Side-chain changes in a minibinder against the bS18 alanine N-acetyltransferase

A tryptophan in a loop is the most distinctive residue of the site studied here, on the [ribosomal protein bS18]-alanine N-acetyltransferase of Gammaproteobacteria. The site also includes a helix bearing charged residues and a histidine, several strands, and a loop with two adjacent tyrosines. The binder is a 77-residue miniprotein. All structures here are computed, and every effect on binding is a prediction drawn from them rather than a measurement.

Target sequence: MLTDPDFLPLRPMTEADLAAIMAIEARAFPFPWTARIFADCLKHHYSCWIYEENGVLTGYAAMMFVMDEMHLLNICIDPERQGKGLGSRLLSTLERIARAANATMCFLEVRQSNFSAIRLYLNTGFNEIGVRKGYYPALVGREDAIVMAKTLL

Starting binder sequence: MVPRINKKGEILINQLDDGILIIPIDEISKEELRELVKKVIKKVDKYIERAGDQSQPYQPHKRGLKKLLKKLNIKLD

The predicted pose of the binder on its target:
């Protein structure tokens, strides 16, 4: 099997993955998704993917397609396994999947305070296009989302 | 990729638990499509309300349905 350093080998997510996903999700995010949210993505035919290393779940993502648009809903590399560009390689692979599905744009929301994710998205060609005020929960009040987009030509 | 209008002139809509509807645009009236989309939005709104502060995964579904109607010059109201 050919290995391309810009991409990752992904397999479809299934309900059997949810326990392992939740173990990572709870460590990775201050307001983690619930298992129900992941299950809903699968039930409603969203595009959900797993990255494994040596049989160990290492990363995952959920995206959906609306019109000609890919919307990135969740993307994660296990914090204990990060490095070697895994985040950018996962994102590049999702973009390849989106191109194959004839999407022409990608959209995402990201917490205003998530500077490392924003840096990753800027470095991979996303641009800020707007703000959704109070979109995310926070310990005090709510937090704005930065809306980012990228053309997939 | 739903909702969308494909190259064959078919409308595709993810109806959540009811699966994906595929229907030629010539086989549904604007009024029928509006009512169908309103029903799907009501289903999405139930997921949004149950999710509370974590409704973000459901919001693009709702926005996409509204974009479909706007593209077809159909008012939701």
């Amino acid at each position: 099997m050919l290995t391309d350093p810009d991409f990752l080998p992904l397999r479809p997510m299934t309900e059997a993955d949810l326990a392992a996903i939740m173990a990572i999700e709870a460590r990775a995010f201050p307001f983690p998704w619930t298992a129900r949210i992941f299950a809903d993505c699968l039930k409603h035919h969203y595009s959900c993917w797993i990255y494994e290393e040596n049989g160990v779940l290492t990363g995952y993502a959920a995206m959906m397609f609306v019109m000609d648009e890919m919307h990135l809903l969740n993307i994660c590399i296990d914090p204990e396994r990060q490095g070697k560009g895994l985040g950018s390689r996962l994102l590049s692979t999702l973009e390849r999947i989106a191109r194959a599905a004839n999407a022409t744009m990608c959209f995402l929301e990201v917490r205003q305070s998530n500077f490392s994710a924003i840096r990753l998205y800027l470095n991979t060609g996303f641009n800020e296009i707007g703000v959704r005020k109070g979109y995310y929960p926070a310990l005090v009040g709510r937090e704005d989302a930065i809306v980012m987009a990228k053309t997939l030509l | 990729m739903v909702p969308r209008i494909n190259k064959k002139g078919e409308i595709l809509i993810n109806q959540l638990d009811d699966g994906i509807l595929i229907i030629p645009i010539d086989e549904i009236s604007k009024e029928e499509l509006r009512e169908l989309v309103k029903k799907v939005i009501k289903k999405v709104d139930k997921y949004i309300e149950r999710a509370g502060d974590q409704s973000q995964p459901y919001q693009p579904h709702k926005r996409g349905l509204k974009k479909l109607l706007k593209k077809l010059n159909i008012k939701l109201d």

In the starting design, the binder's second helix supplies much of the interface, meeting target residues that include Trp33, Asp40, Met64 and Tyr135. The binder's N-terminus forms backbone hydrogen bonds with target Phe65 and Met67, while binder Asn14, Leu16 and Tyr47 gather around target His44. All mutations below are in the binder, and each variant is made from, and compared with, the best design so far.

The first variant combines R63H and L68K, and it ranks far lower than the starting design. In the second helix, binder Arg63 originally forms a salt bridge with target Glu109, near target Arg132, and binder Leu68 grazes target Met67. The variant cannot be placed reliably on the target, so its contacts cannot explain the drop, and neither mutation can be blamed alone.

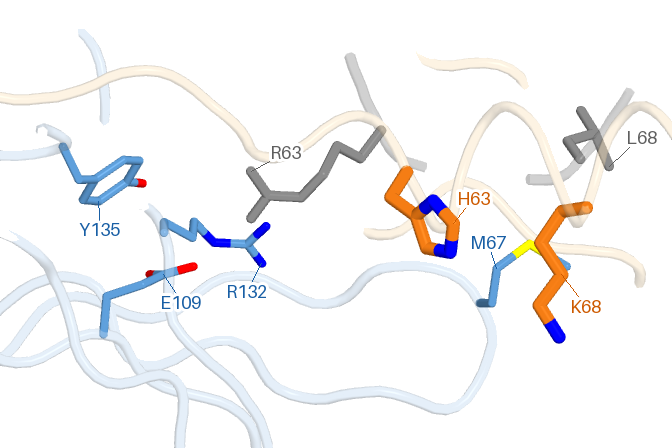
R63H and L68K are laid onto the earlier design's pose, with old side chains in gray, new ones in orange, and target Met67, Glu109, Arg132 and Tyr135 in blue. In every panel, a dashed line is a polar contact in that particular model; a bond that most other predictions lack is treated as absent in the text.

With P3V and E35K together, predicted affinity rises sharply. In the binder's first strand, Val3 keeps the proline's backbone hydrogen bond with target Met67 and also packs against that residue. Binder Val2 gains contact with target Met64 and Val66, and binder Tyr58 with target Ile37, while binder Met1 loses much of its packing. Valine suits an extended backbone and may seat this segment better along the target strand. Position 35, in the first helix, has no lasting target contact before or after, but its contribution is not isolated. Both mutations are carried forward.

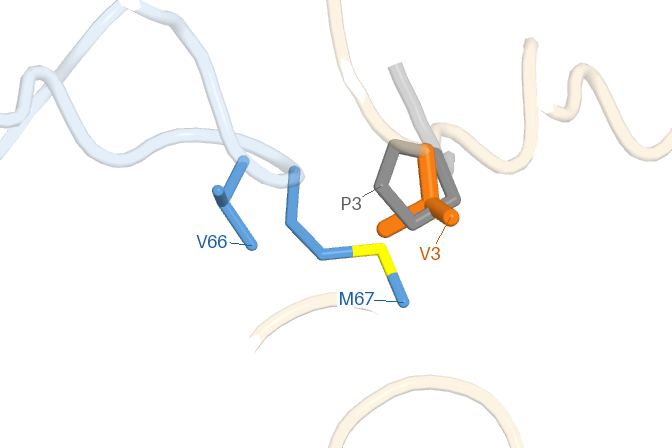
P3V is shown beside target Val66 and Met67.

L16S is inferior by the score to this new best design. In the second strand, Leu16 rests against target His44, whereas serine hydrogen-bonds to it. Contacts elsewhere are both gained and lost. A small polar group may be a poor substitute for nonpolar cover over the histidine ring, and leucine stays.

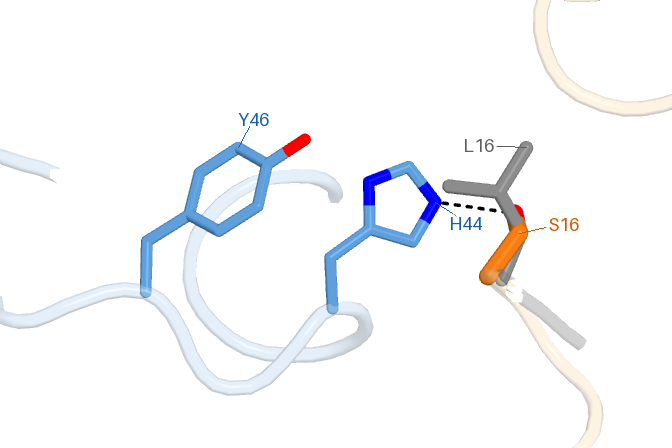
L16S is shown with target His44 and Tyr46.

R63Q is predicted to be tolerated, with about the same rank. Glutamine has no stable target contact, giving up both the salt bridge to target Glu109 and the close approach to target Arg132. The lost attraction and the relief of like-charge repulsion may roughly cancel. A tie does not replace the best design so far, so Arg63 remains.

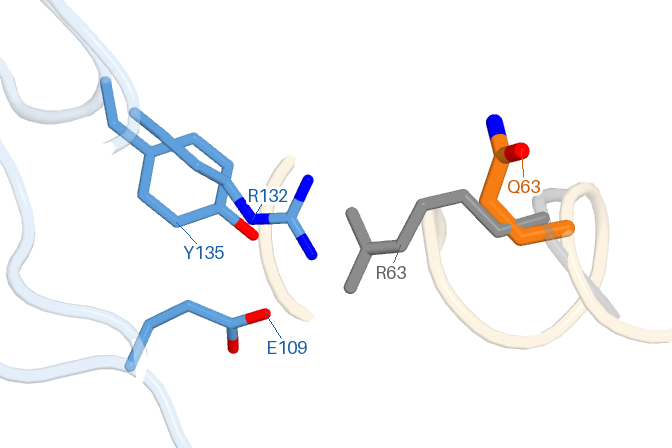
R63Q appears with target Glu109, Arg132 and Tyr135.

Y47L leaves predicted affinity essentially unchanged. From the first helix, Tyr47 lies against target Asp40 and His44 and hydrogen-bonds to the histidine, which leucine only brushes. Binder Tyr58 also loses its packing against target Ile37. These contacts seem to add little net benefit, although the tyrosine is kept.

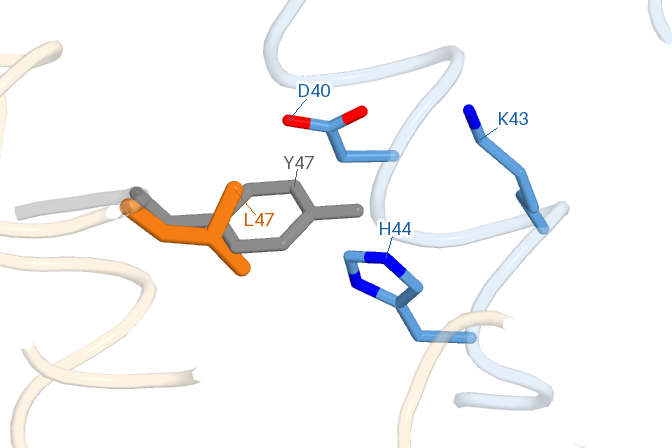
Y47L is drawn with target Asp40, Lys43 and His44.

The R50I variant ranks lower and is dropped. Arg50, in the first helix, sits near the like charge of target Arg36, while isoleucine makes no persistent contact. Removing a repulsion might be expected to help, so the direct contacts do not explain this result.

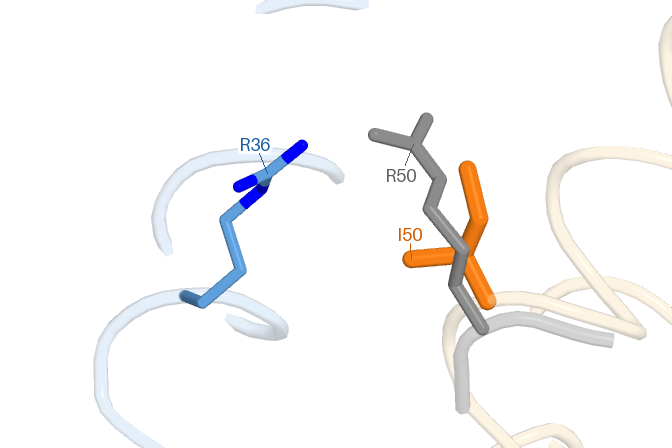
R50I is shown with target Arg36.

The pair M1F and D53E is predicted to be damaging. At the N-terminus, phenylalanine packs against target Phe65, which methionine hardly reaches. In the loop between the binder's helices, Glu53 keeps the salt bridge to target Arg142 but lacks the aspartate's contact with target Pro137. The longer acid may fit less well, though the effects of the two mutations cannot be separated. Neither is kept.

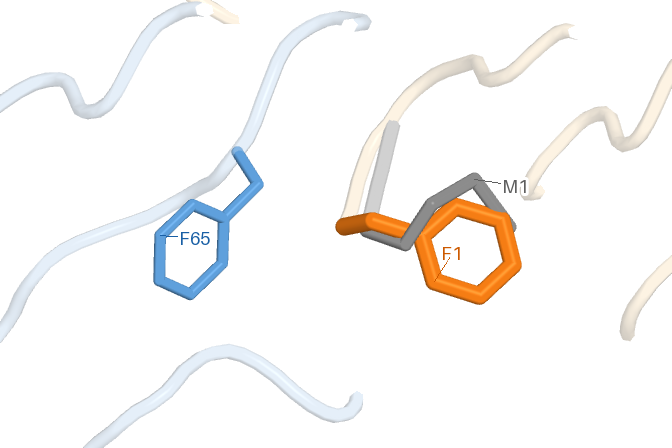
M1F appears beside target Phe65.

Predicted affinity falls when D53K is combined with Q56I. Lys53 still touches target Pro137 but replaces the salt bridge to target Arg142 with a positive charge. At the start of the second helix, Ile56 still lies against target Tyr135 and Tyr136, but its side chain cannot make the glutamine's hydrogen bond to the Tyr135 backbone. Either polar loss could contribute, and the variant is set aside.

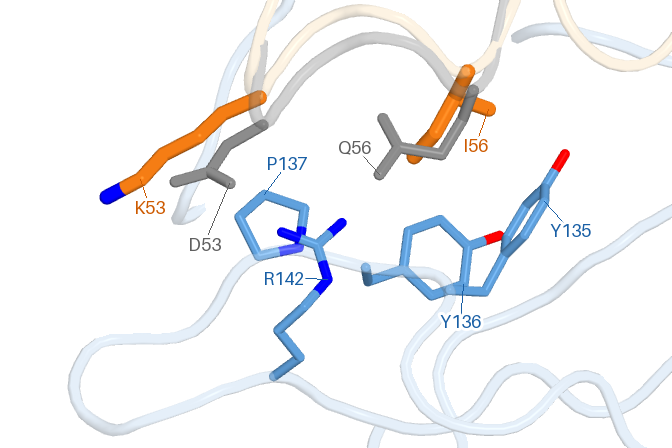
Q56I and D53K are shown with target Tyr135, Tyr136, Pro137 and Arg142.

A variant carrying V2W and Y58I is inferior by the score. Trp2 keeps the backbone bond to target Phe65 and the contact with target Met64, but trades target Val66 for His44 and Tyr46. In the second helix, Tyr58 packs against target Ile37 and Asp40 and hydrogen-bonds to the aspartate, whereas isoleucine merely skims target Tyr46. Losing the ring and hydroxyl is a plausible cause, as is the added bulk at position 2. Both mutations are discarded.

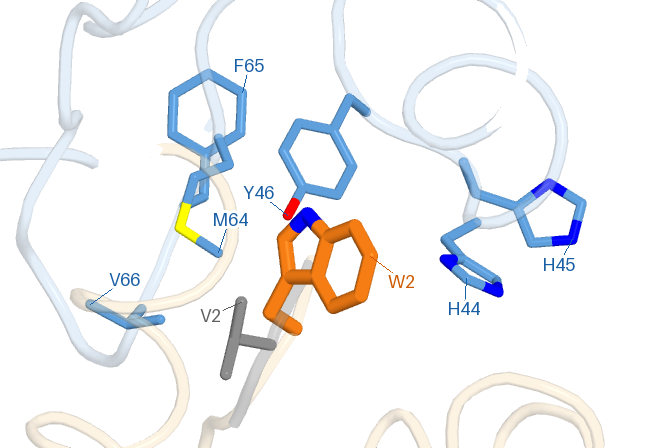
V2W is drawn with target His44, His45, Tyr46, Met64, Phe65 and Val66.

M1W with A51Q ranks lower than the best design so far. Like methionine, Trp1 makes only glancing contact with target His45 and Phe65. In the first helix, Gln51 just reaches target Arg36, where alanine has no steady partner. The larger side chains add little interface, and contacts elsewhere disappear, including the hydrogen bond from binder Gln56 to target Tyr135. The cost may therefore be indirect, and the pair is not retained.

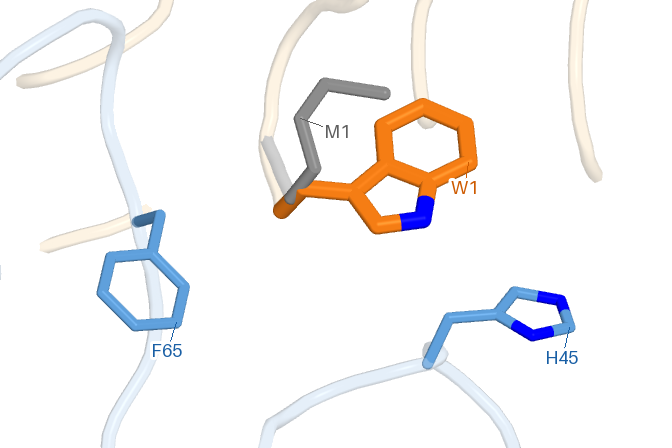
M1W is shown near target His45 and Phe65.

L68G is about level by the score. Leu68 packs against target Met67, while glycine scarcely touches it or target Val66. Binder Val3 also loses its packing there, but binder Arg4 and Ile5 move into contact with the methionine, which may compensate. Leu68 stays.

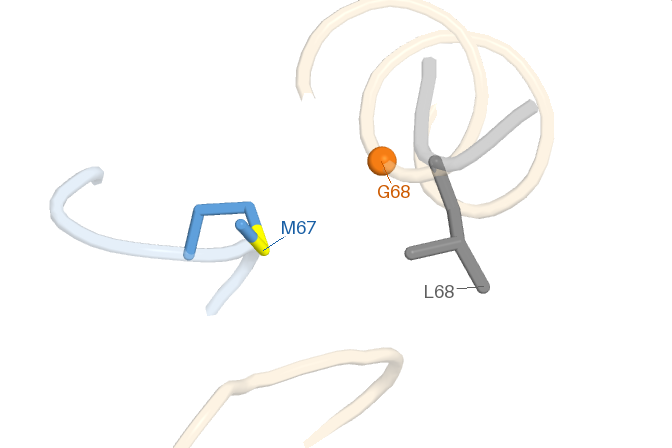
L68G appears with target Met67.

Together, P57N and R63H are predicted to be severely damaging. Pro57, early in the second helix, sits against target Trp33 and Ile37, and asparagine keeps only the tryptophan contact. His63 loses the arginine's contacts, and binder Gln56 loses its hydrogen bond to target Tyr135. Because R63Q sheds the same arginine contacts without penalty, a polar asparagine on a nonpolar patch is a reasonable suspect. However, R63H also occurs in the first variant, so a cost specific to histidine remains possible. Neither mutation is kept.

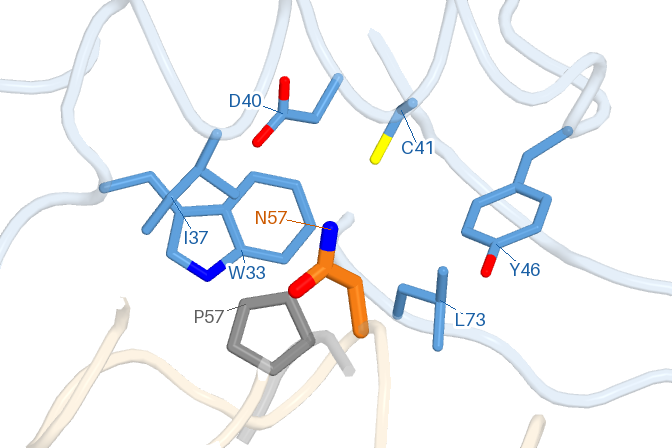
P57N is shown among target Trp33, Ile37, Asp40, Cys41, Tyr46 and Leu73.

Predicted affinity holds about steady with Y47M, which is not adopted. Methionine retains packing against target His44 but gives up the hydrogen bond to it and the contact with target Asp40. As with Y47L, the result suggests that this position needs neither a ring nor a hydroxyl.

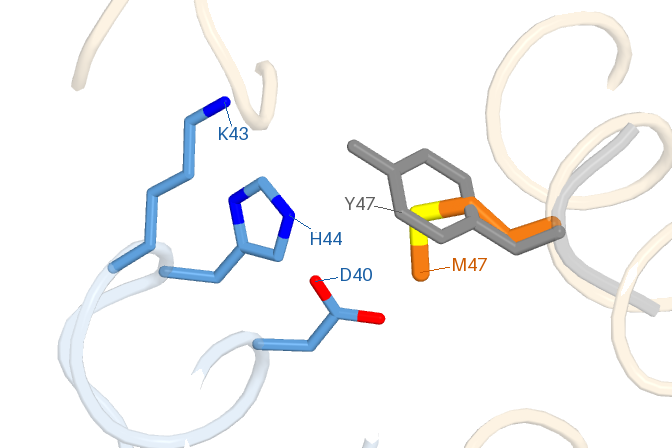
Y47M is drawn beside target Asp40, Lys43 and His44.

The combination of P57I and K67T ranks lower and is dropped. Ile57 preserves the contacts with target Trp33 and Ile37. Farther along the second helix, Thr67 loses the lysine's packing and salt bridge with target Glu69. That lost charge pair is the most visible explanation, but proline may also shape the start of the helix in a way isoleucine cannot.

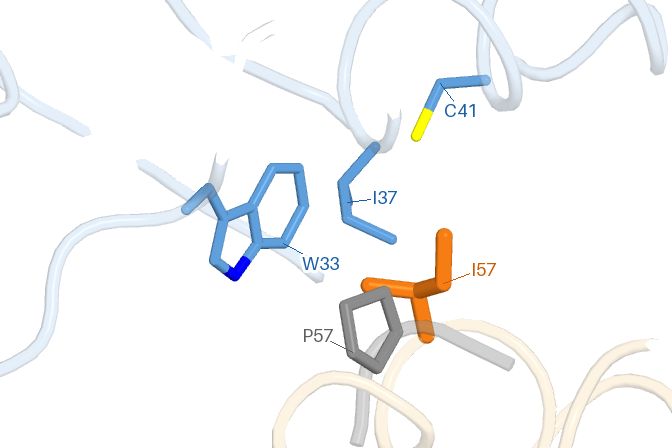
P57I appears with target Trp33, Ile37 and Cys41.

Q54S is predicted to be tolerated, without a clear gain. In the loop between the helices, Gln54 hydrogen-bonds to the backbone of target Pro32 and packs against target Ile37, while serine keeps only a faint touch on the isoleucine. The glutamine's contacts may do little more than repay the cost of ordering a flexible side chain. Gln54 remains.

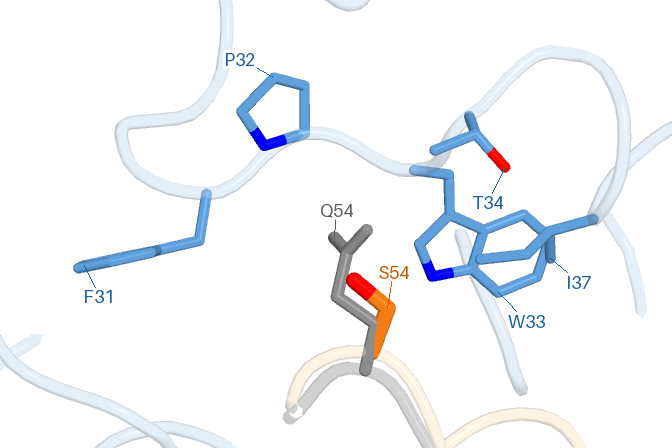
Q54S is shown with target Phe31, Pro32, Trp33, Thr34 and Ile37.

With D53N and Y58L, predicted affinity falls. Asn53 still meets target Pro137 but reduces the salt bridge with target Arg142 to a hydrogen bond. Leu58 loses the tyrosine's hold on target Ile37 and Asp40 and only grazes target His44 and Tyr46. The result fits a preference for the original residue at either position, although neither is tested alone. Both originals stay.

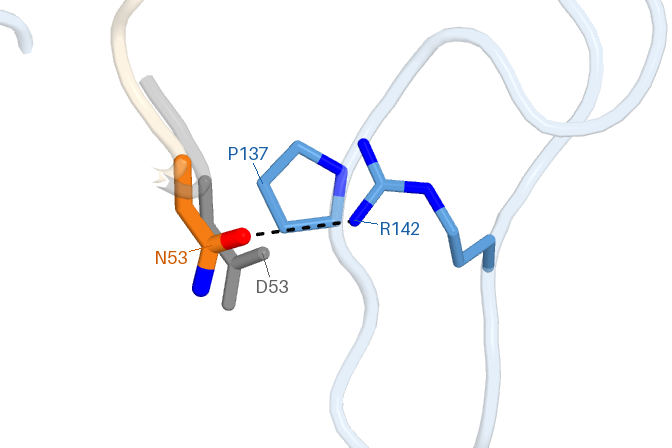
D53N is drawn with target Pro137 and Arg142.

Q56E is superior by the score and is carried forward. Glutamate keeps the packing against target Tyr135 and Tyr136, while the glutamine's bond to the Tyr135 backbone gives way to one between the binder's backbone and that tyrosine. Binder Asp53 loses contact with target Pro137 but adds a backbone hydrogen bond to target Arg142. Binder Gln59 and Pro60 gain packing against target Tyr135 and Leu73, respectively. The gain may reflect a better-seated helix and perhaps a favorable charge in the region of Arg142, although Glu56 forms no salt bridge in the model.

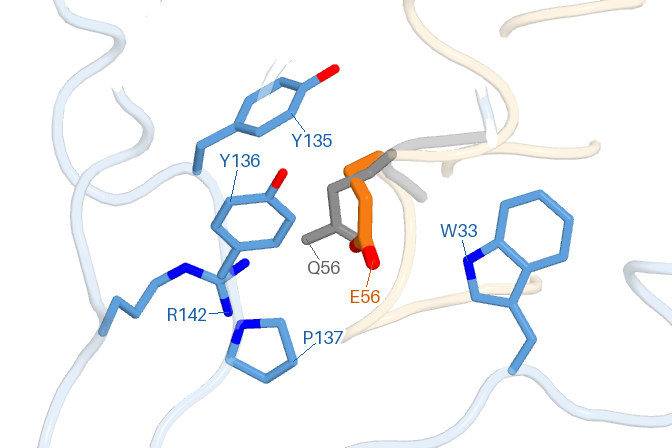
Q56E is shown with target Trp33, Tyr135, Tyr136, Pro137 and Arg142.

The best design overall carries P3V, E35K and Q56E. It ranks far higher than the starting design, and its interface is predicted with confidence.

Final binder sequence: MVVRINKKGEILINQLDDGILIIPIDEISKEELRKLVKKVIKKVDKYIERAGDQSEPYQPHKRGLKKLLKKLNIKLD

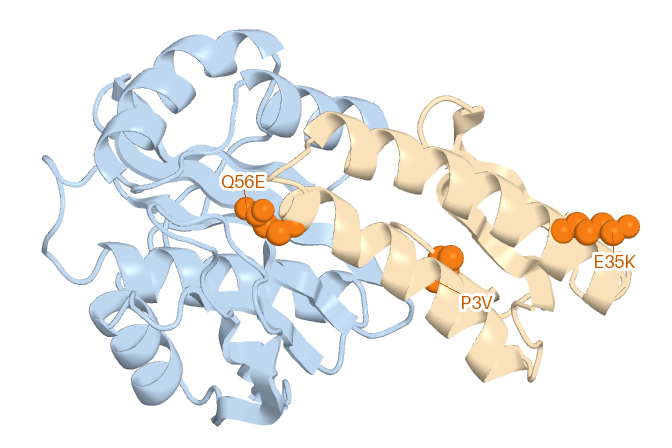
The whole final complex is shown with the target in pale blue, the binder in pale orange, and the side chains changed by P3V, E35K and Q56E as orange spheres.

For this target, the predictions favor a binder that pairs its backbone with target Phe65 and Met67 and lays a helix across the site. Valines at binder positions 2 and 3 suit the nonpolar target residues Met64, Val66 and Met67, though Val3 is tested only alongside Lys35. Glutamate at binder position 56, against target Tyr135 and Tyr136, is the one gain traced to a single mutation. Single changes also favor leucine over serine at position 16 and, for unclear reasons, arginine over isoleucine at position 50. Paired changes give less certain support to binder Asp53 opposite target Arg142, Pro57 on target Trp33 and Ile37, Tyr58 at target Asp40, and Lys67 opposite target Glu69. Binder Asn14, Asp17, Pro60 and His61 also contact the target throughout the comparison of first and final designs, but are not varied.

Binder positions 47, 54, 63 and 68 each accept at least one replacement despite losing contacts, so a modeled contact is not necessarily an important one. The predictions give no support to bulky aromatics at the N-terminus, and they disfavor variants that remove the charge pairs at positions 53 and 67, replace Pro57 or Tyr58, or combine His63 with Asn57 or Lys68.